# Replacements in a nanobody designed against SecB

The target is the preprotein translocase subunit SecB from Bacteroidales.

Target sequence: MQEAAFKLDEYRFTKASLDFTLPSDAGLMLSFNPQGVFNQAQARYELTFDVMITCKETDALVVGVSCVASFSFENVHKLSDIPDYFYPNSIAILFPYIRAFVSTMSLQANIQPILLPTVNLIGLTDDLKNNTKVSD

Starting nanobody, numbered sequentially along the chain: EVQLVESGGGLVKPGGSLRLSCAASGFLLRTRNNFWFRQAPGKEREFVSAIGIFGITYYADSVKGRFTISRDNAKNSLYLQMNSLRAEDTAVYYCVTARRTFEGRREYWGQGTLVTVSS

Co-folded model of the target and the binder:
């Protein structure tokens, strides 16, 4: 049995913006913003993961959601100690929850549910790593 | 088509303040991540501050408590209020936007505005 070097302590959706005034056949673009803050004293990582759906034609925001997740580590005392596999795995842990949240919100709005597609997470890994800041 | 234009740089004494502005055209700032980066002479570019689509802000440790990033969505403009300036804040400051899609990451950088902090 392999023990994880980190674990998800909690997550929640803190912000959402919905605007379904566009026609159902409007061109949509999916975009992402992962941001991280690592607290060295506590060995805790806060991941803020924003997902956006915009109209290709107007750049208007159709759906925006912000998911905030807290992770804890074993034997990590500084940013450079965070294992590289944390970055893709933390995103992969959160993405199904974000997909479910978006589809549920659109379903409850009595429109055709918006289902986030499977996406290549490798680029998001680099984004999260580059967007990680240290706090004390 | 797509442009970021910085302004507000200049010469200021230590302890002084400046407000940088960045006007965007060709796209909406609120649907992207917005950043300020800086580059001192002979050094690598360094992160200064960021603001997300929901207004959550991030700062480099070296500027926390002294700099404030903000965005005016109606004017499609990004700002950096810089207080308690120090000699080490001397740099060219860049307005930057980035968007990650399934097609890749797309970044735009302005041309920069020079801030000089000197006695």
């Amino acid at each position: 049995m392999q023990e994880a070097a980190f674990k998800l302590d909690e997550y929640r959706f803190t912000k959402a913006s919905l605007d379904f005034t566009l026609p159902s056949d409007a061109g949509l673009m999916l975009s992402f913003n992962p941001q991280g803050v690592f607290n060295q004293a506590q060995a805790r990582y806060e991941l803020t993961f924003d997902v956006m759906i915009t109209c290709k034609e107007t750049d208007a925001l159709v759906v925006g959601v912000s998911c905030v997740a807290s992770f804890s580590f074993e034997n990590v005392h500084k940013l450079s100690d965070i294992p590289d596999y944390f970055y893709p795995n933390s995103i992969a842990i959160l993405f199904p929850y974000i997909r479910a949240f978006v589809s549920t919100m659109s379903l409850q709005a009595n429109i055709q549910p918006i289902l986030l597609p499977t996406v290549n997470l490798i680029g998001l890994t680099d984004d999260l790593k580059n967007n990680t800041k240290v706090s004390d | 088509e797509v442009q970021l234009v910085e302004s507000g740089g200049g010469l200021v004494k230590p302890g002084g303040s400046l407000r940088l502005s960045c006007a965007a055209s060709g796209f909406l700032l609120r649907t992207r991540n917005n950043f300020w980066f800086r580059q001192a002479p002979g050094k690598e570019r360094e992160f200064v501050s960021a603001i997300g689509i929901f207004g959550i802000t991030y700062y480099a440790d070296s500027v926390k408590g002294r700099f404030t990033i903000s965005r005016d969505n109606a004017k499609n403009s990004l700002y950096l209020q810089m207080n308690s300036l120090r000699a080490e804040d001397t740099a060219v400051y860049y307005c930057v936007t980035a968007r990650r899609t399934f097609e890749g990451r797309r970044e735009y950088w302005g041309q920069g505005t020079l801030v000089t902090v000197s006695s």

All structures and binding effects here come from computation, not measurement.

## Round 1

The binder's Tyr58, in CDR2, rests against the target's Gln35 and Val37. With aspartate in place of Tyr58, does the nanobody bind more tightly than the starting design?

Result: Yes, it is predicted to bind far more tightly, and it becomes the incumbent, the best design so far and the base for further replacements. Asp58 forms a salt bridge with the target's Lys133. Elsewhere, binder Asn33 stops packing against target Asn33, and binder Phe54 loses a backbone hydrogen bond to target Lys15. A small polar side chain probably suits this spot better than a bulky ring, whether or not the bridge itself matters.

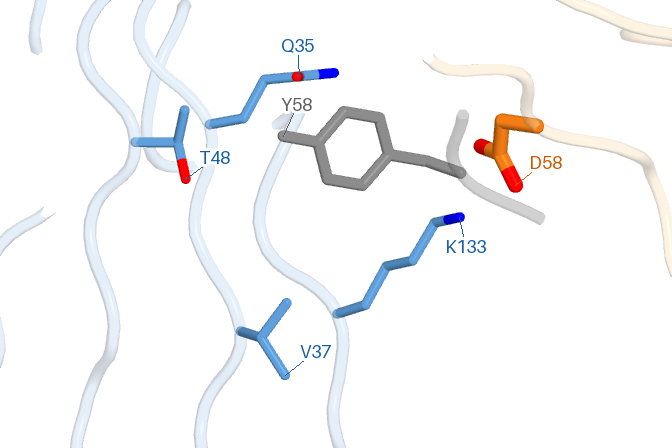
Aspartate in place of Tyr58 near the target's Gln35, Val37 and Lys133, with the old side chain gray, the new one orange and target residues blue. Only one of the repeated predictions is pictured each time, with dashes for its possible hydrogen bonds; a bond that most other predictions lack is treated as absent in the text.

## Round 2

The binder's Thr31 touches the target's Thr54 and Leu61 and hydrogen-bonds to its Asp59. Binder Phe54 lies across target strand residues Lys15, Asp50, Gly64, Val65 and Ser66. Does tyrosine in place of both Thr31 and Phe54 improve binding?

Result: No, predicted binding is far worse, and no reliable bound arrangement emerges. Both side chains grow, so crowding is plausible, but neither can be singled out.

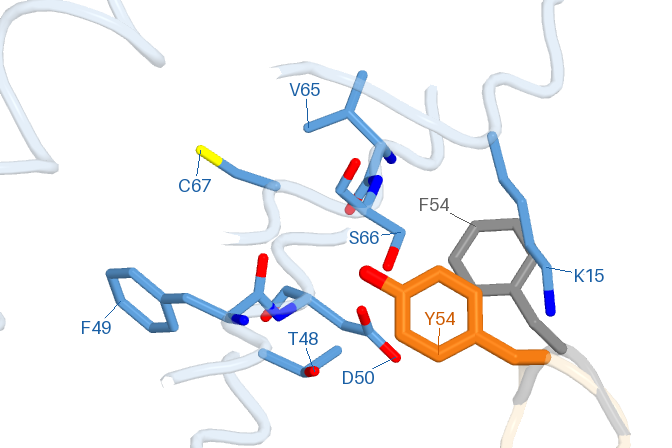
Tyrosine in place of Phe54, overlaid on the incumbent's pose near the target's Lys15, Asp50 and Ser66.

## Round 3

The binder's Leu28 leans on target Asp59 and makes a backbone hydrogen bond to it, while binder Phe54 covers the strands around target Val65. Would isoleucine in place of Leu28, with valine in place of Phe54, compromise the hold?

Result: Yes, the modelled hold is much weaker, and the nanobody cannot be placed with confidence. Valine may be too short to cover the surface under the ring, although this pair alone cannot establish that.

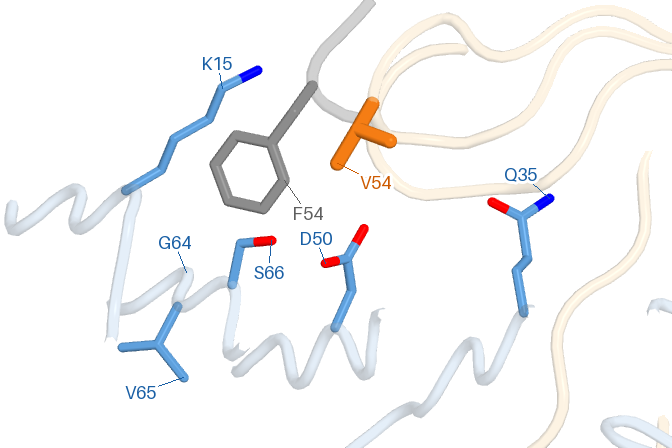
Valine in place of Phe54, with the target's Lys15, Asp50 and Val65.

## Round 4

The binder's Leu28 contacts target Asp59, and binder Asp58 pairs with target Lys133. What happens to affinity with isoleucine in place of Leu28 and serine in place of Asp58?

Result: Predicted affinity holds about steady, and the incumbent stays. Ile28 keeps the packing and the backbone bond, while Ser58 only grazes Lys133. Unless the effects cancel, the salt bridge is dispensable, suggesting that round 1 gained mainly by shedding tyrosine. The apparent tolerance of Ile28 also points to valine as the trouble in round 3.

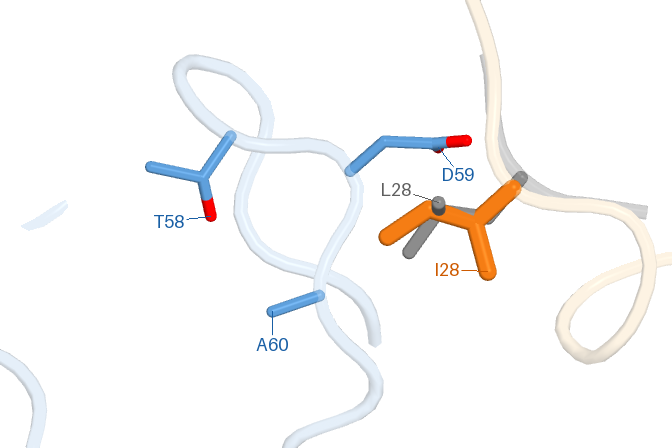
Isoleucine in place of Leu28 beside the target's Thr58, Asp59 and Ala60.

## Round 5

The binder's Arg30, in CDR1, only brushes the target's Ser17 and Leu61. Would passing over lysine in place of Arg30 mean missing a better binder?

Result: No, computed binding declines. Lys30 keeps the positive charge but has no lasting contact with the target. Arginine's longer reach may help, though such faint contacts do not really explain the loss.

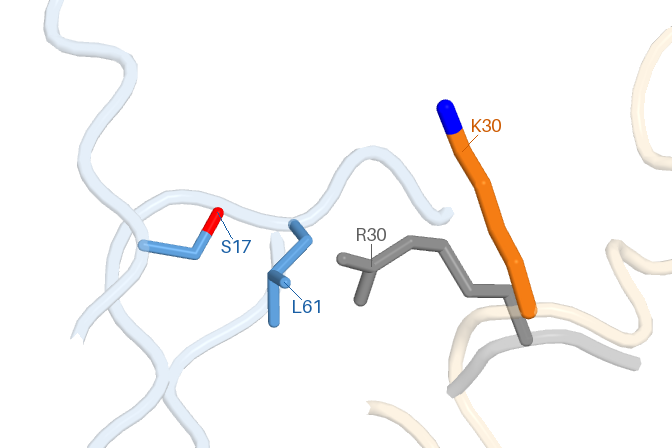
Lysine in place of Arg30, with the target's Ser17 and Leu61.

## Round 6

The binder's Arg32 forms a salt bridge with target Asp59, and binder Phe54 covers the patch containing target Asp50. Does a variant with serine in place of Arg32 and aspartate in place of Phe54 bind more tightly than the incumbent?

Result: No, predicted binding is far weaker, with no trustworthy pose. Serine cannot supply a salt bridge, and aspartate would bring negative charge near Asp50. Either could be responsible.

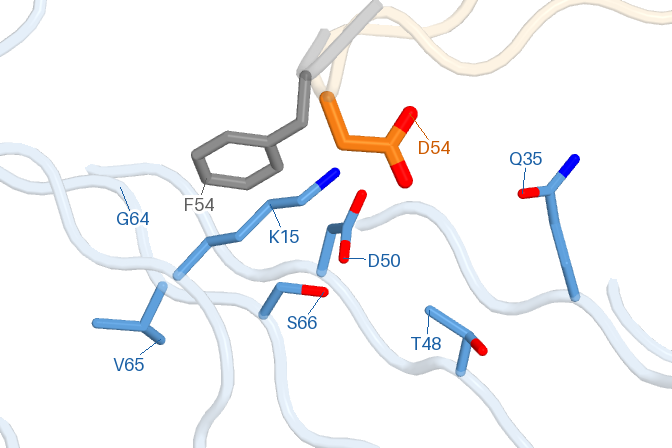
Aspartate in place of Phe54, superimposed on the incumbent's pose near the target's Lys15, Asp50 and Ser66.

## Round 7

In the binder's CDR3, Thr101 sits against target Met29 and Ser31, and Arg105 forms a salt bridge with target Asp127. Do serine in place of Thr101 and isoleucine in place of Arg105 improve binding?

Result: No, they make modelled binding much worse. Ser101 merely skims target Leu30, Ser31 and Phe32, and Ile105 hardly reaches Asp127. The binder's Arg100 also stops packing against Asp127. Losing threonine's methyl group and arginine's charge may both contribute.

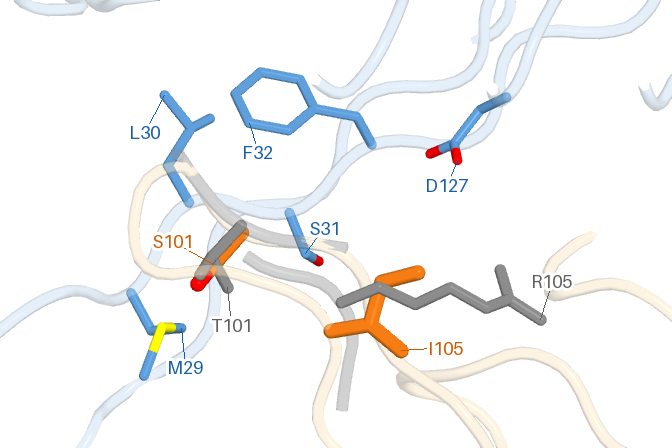
Serine in place of Thr101 and isoleucine in place of Arg105, with the target's Met29, Ser31 and Asp127.

## Round 8

The ring of the binder's Phe54 spans the target's Lys15, Asp50 and Gly64 through Ser66. Would lysine in place of Phe54 compromise the hold?

Result: Yes, the hold is expected to weaken, even though Lys54 makes a salt bridge with Asp50 and a hydrogen bond to Ser66. Binder Ile53 gains packing with target Asn33, and binder Phe102 a backbone hydrogen bond with target Leu30. However, binder Thr31 and Thr101 lose their packing against target Thr54 and Ser31, respectively. The new polar bonds, which compete with water, apparently do not repay the loss of a broad, flat ring.

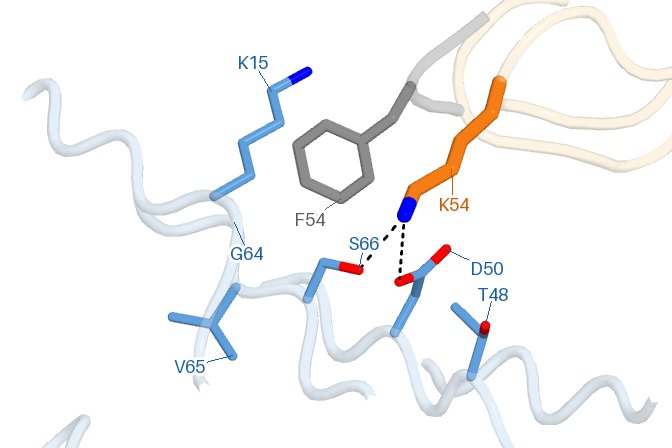
Lysine in place of Phe54 among the target's Lys15, Asp50 and Ser66.

## Round 9

The binder's Arg100 lies against target Phe32, Gly123, Leu124 and Asp127. It bonds backbone to backbone with Phe32, hydrogen-bonds to the Gly123 backbone and forms a salt bridge with Asp127. Binder Thr101 touches target Met29 and Ser31. What happens to affinity with tryptophan in place of Arg100 and phenylalanine in place of Thr101?

Result: Predicted affinity falls sharply, and the binding geometry becomes uncertain. Adjacent large rings may not fit here, and the charge facing Asp127 is gone.

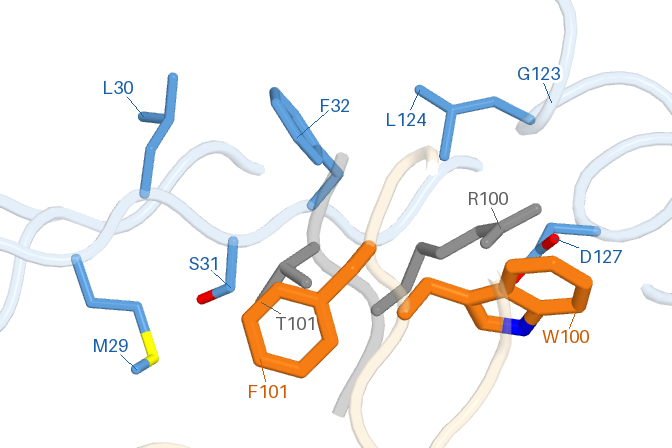
Tryptophan in place of Arg100 and phenylalanine in place of Thr101, overlaid on the incumbent's pose near the target's Met29, Phe32 and Asp127.

## Round 10

The binder's Arg100 links the target's strand at Phe32 to its helix at Gly123 and Asp127. Would skipping tyrosine in place of Arg100 mean missing a better binder?

Result: No, computed binding drops steeply, leaving no dependable pose. Tyrosine can donate a hydrogen bond, but probably cannot stand in for arginine's charge and flexible reach.

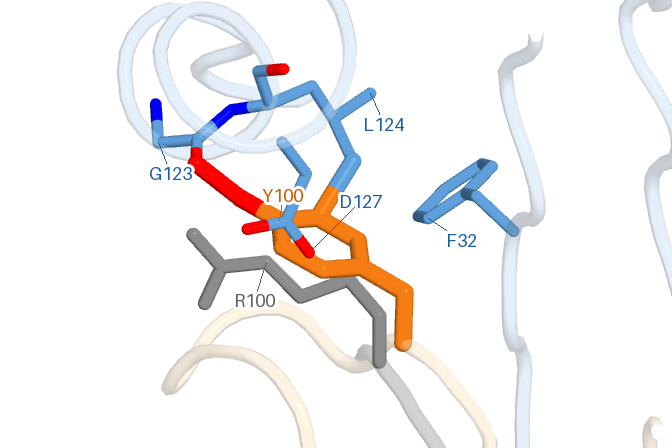
Tyrosine in place of Arg100, with the target's Phe32, Gly123, Leu124 and Asp127.

## Round 11

The binder's Thr101 nestles against the target's Met29 and Ser31. Does alanine in place of Thr101 give tighter binding than the incumbent?

Result: No, binding is predicted to be far weaker, and the nanobody's placement is unresolved. Threonine's branched, hydroxyl-bearing side chain may both fit this strand and help shape CDR3 in ways alanine cannot.

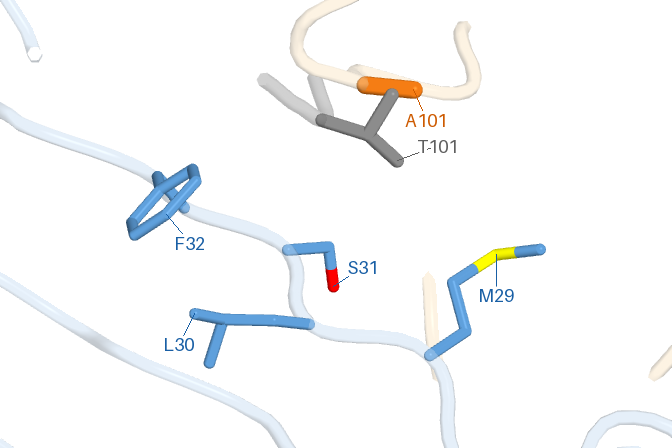
Alanine in place of Thr101, laid over the incumbent's pose beside the target's Met29 and Ser31.

## Round 12

The binder's Arg99 runs along target Met29 and Ser31 and forms a salt bridge with target Asp59. Does histidine in place of Arg99 improve binding?

Result: No, it makes predicted binding far worse, and no convincing complex appears. Histidine is shorter and mostly uncharged at neutral pH, so it probably cannot maintain the bridge.

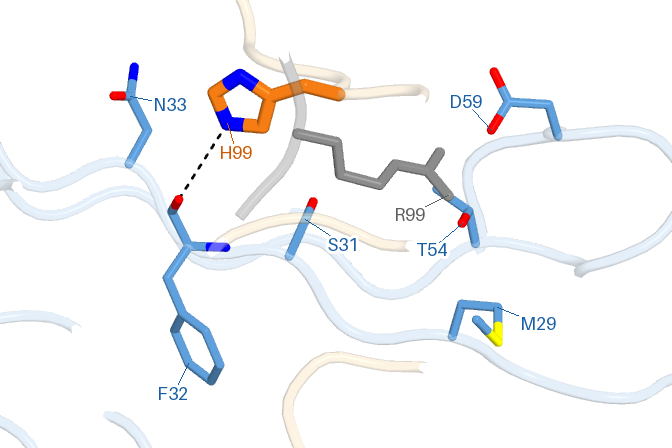
Histidine in place of Arg99 near the target's Met29, Ser31 and Asp59.

## Round 13

The binder's Arg99 contacts target Met29, Ser31 and Asp59, whereas binder Phe102 scarcely meets target Leu30 and Phe32. Would lysine in place of Arg99, with isoleucine in place of Phe102, compromise the hold?

Result: Unlikely; the hold is predicted to tighten, and both replacements enter the new incumbent. Lys99 keeps the Asp59 bridge and Ser31 contact, leaves Met29 and adds a hydrogen bond to target Thr54. Ile102 settles against target Phe32 and Val119, while binder Thr101 loses its packing with Ser31. The gain could come from the new hydrogen bond, the better hydrophobic fit or both.

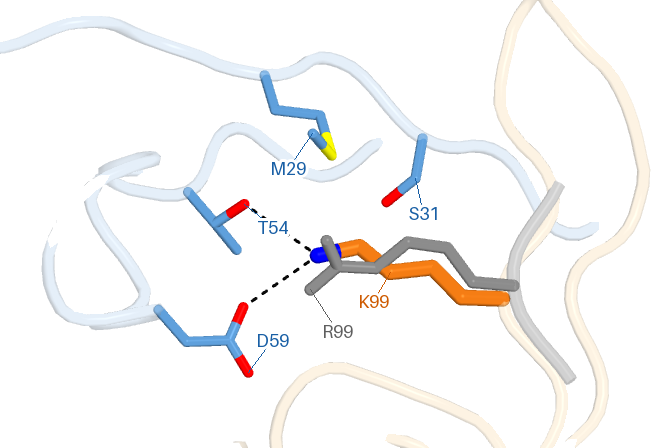
Lysine in place of Arg99, with the target's Met29, Ser31, Thr54 and Asp59.

## Round 14

The binder's Asn33 hydrogen-bonds to the target's own Asn33, and binder Ile56 lightly touches target Lys15. What happens to affinity with valine in place of Asn33 and aspartate in place of Ile56?

Result: Modelled affinity rises, and this variant becomes the incumbent. Val33 packs against target Asn33, while Asp56 just brushes target Gln35. Compact nonpolar packing may be worth more than the old hydrogen bond, or aspartate may suit a position largely outside the interface. Their contributions cannot be separated.

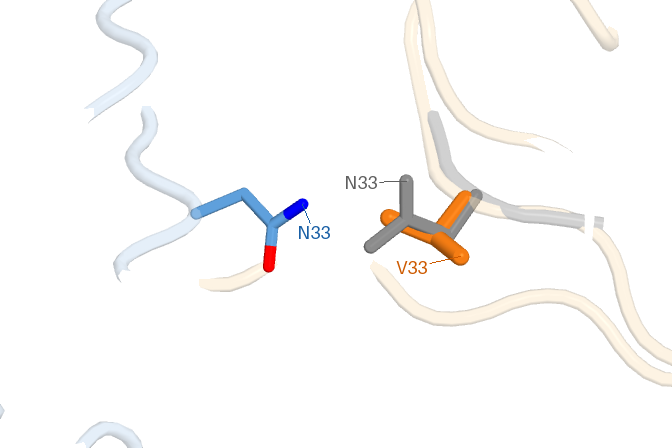
Valine in place of the binder's Asn33, next to the target's Asn33.

## Round 15

The binder's Arg32 pairs with target Asp59, and binder Thr101 now rests on target Met29. Would leaving out a variant with lysine in place of Arg32 and isoleucine in place of Thr101 mean missing a better binder?

Result: No, predicted binding declines. Lys32 keeps the salt bridge and Ile101 the Met29 contact, but binder Thr31 no longer packs against Asp59. A subtle shift in CDR1 or the missing threonine hydroxyl might matter; the contacts explain little.

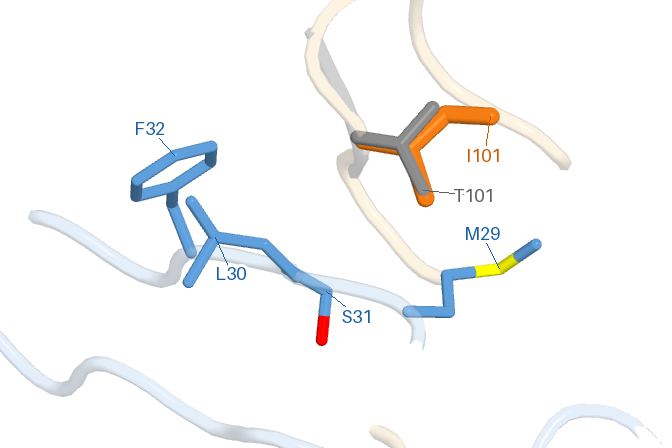
Isoleucine in place of Thr101 along the target's Met29 through Phe32.

## Round 16

The binder's Thr31 fits against target Thr54, Asp59 and Leu61 and hydrogen-bonds to Asp59, while binder Thr101 touches target Met29. With isoleucine in place of both Thr31 and Thr101, is binding tighter than the incumbent's?

Result: No, computed binding is much weaker. Ile31 retains the packing but loses the hydrogen bond, Ile101 touches target Met29 and Ser31, and binder Phe54 loses a contact with target Ala16. Covering the charged Asp59 without offering a hydroxyl is plausibly costly, though Ile101 may share the blame.

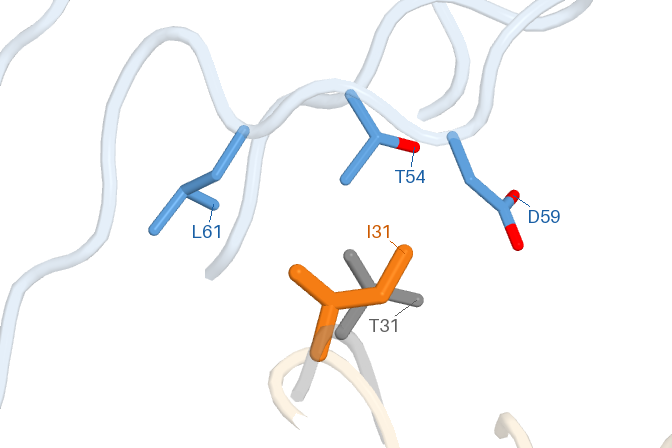
Isoleucine in place of Thr31 among the target's Thr54, Asp59 and Leu61.

## Round 17

The binder's Arg100 bonds to the backbones of target Phe32 and Gly123, lies against target Leu124 and Asp127, and pairs with that aspartate's charge. Does tryptophan in place of Arg100, on its own, improve binding?

Result: No, predicted binding is far worse. Trp100 preserves the Phe32 bond and the packing, but the Gly123 bond disappears and the salt bridge becomes a hydrogen bond. Binder Lys99 also loses its bond to target Thr54, and binder Thr101 its contact with target Met29. As with tyrosine, a ring seems a poor substitute for arginine's charged tip.

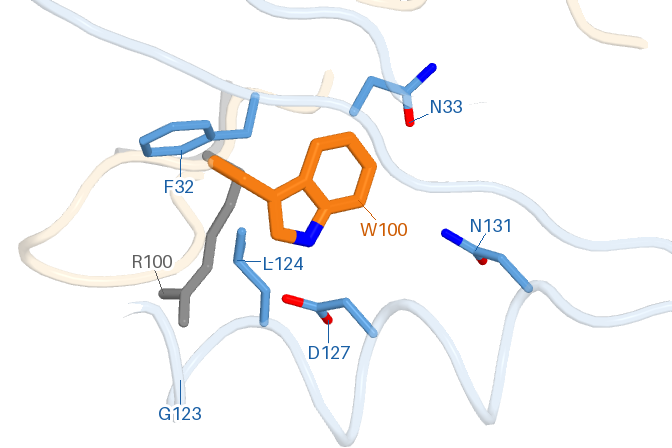
Tryptophan in place of Arg100 near the target's Phe32, Gly123, Leu124 and Asp127.

## Round 18

The binder's Arg30 grazes target Ser17 and Leu61, and binder Ile102 sits against target Phe32 and Val119. Would methionine in place of Arg30, with alanine in place of Ile102, compromise the hold?

Result: Yes, the predicted hold weakens greatly, and the incumbent stays. Met30 makes no consistent target contact, and Ala102 hardly reaches target Phe32, Val119 and Asn120. Alanine probably leaves the hydrophobic patch underfilled, while round 5 suggests that losing Arg30 also costs something.

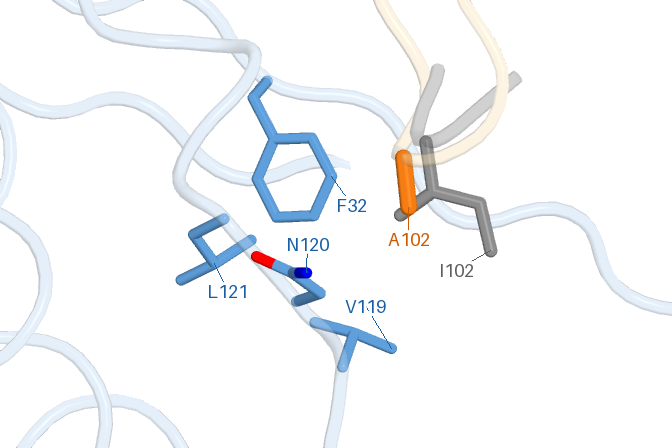
Alanine in place of Ile102, with the target's Phe32, Val119 and Asn120.

## Which design ranks best overall?

The incumbent from round 14 ranks best, with a confidently modelled interface and far better predicted binding than the start. It carries valine in place of Asn33, aspartate in place of both Ile56 and Tyr58, lysine in place of Arg99 and isoleucine in place of Phe102.

Final sequence: EVQLVESGGGLVKPGGSLRLSCAASGFLLRTRVNFWFRQAPGKEREFVSAIGIFGDTDYADSVKGRFTISRDNAKNSLYLQMNSLRAEDTAVYYCVTAKRTIEGRREYWGQGTLVTVSS

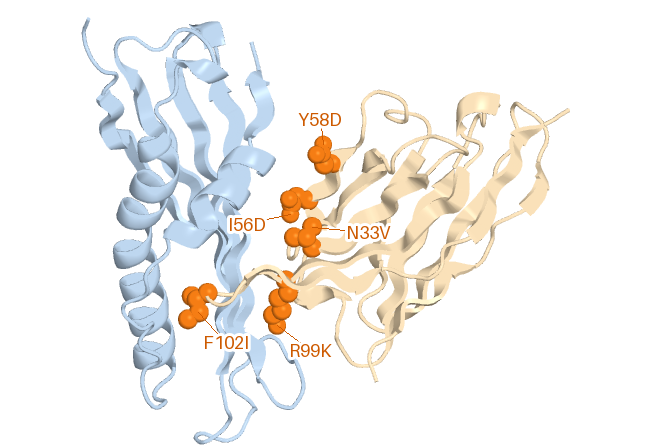
The whole final complex, with the target pale blue, the binder pale orange and side chains that differ from the start as orange spheres.

## What does this target want from a binder?

The predictions favor positive charges and hydrogen-bond donors around the target's Asp59 and Asp127. Asp59 is met by the binder's Thr31, Arg32 and Lys99, along with a backbone bond from Leu28. Asp127 is met by the binder's Arg100 and Arg105. The case for arginine is clearest at position 100, since positions 32 and 105 change only alongside others.

Elsewhere on the binder, they favor a flat, nonpolar phenylalanine at 54 over the target's strands, threonine at 101 and a small polar residue at 58. Arginine is preferred at 30 despite its faint contacts. Branched hydrophobic side chains at 33 and 102, aspartate at 56 and lysine at 99 are supported as members of paired replacements.

The predictions argue against aromatic rings at binder position 100, histidine at 99, tyrosine at 58, alanine at 101 and charge at 54. A new salt bridge does not guarantee better predicted binding, especially when it displaces well-fitted packing.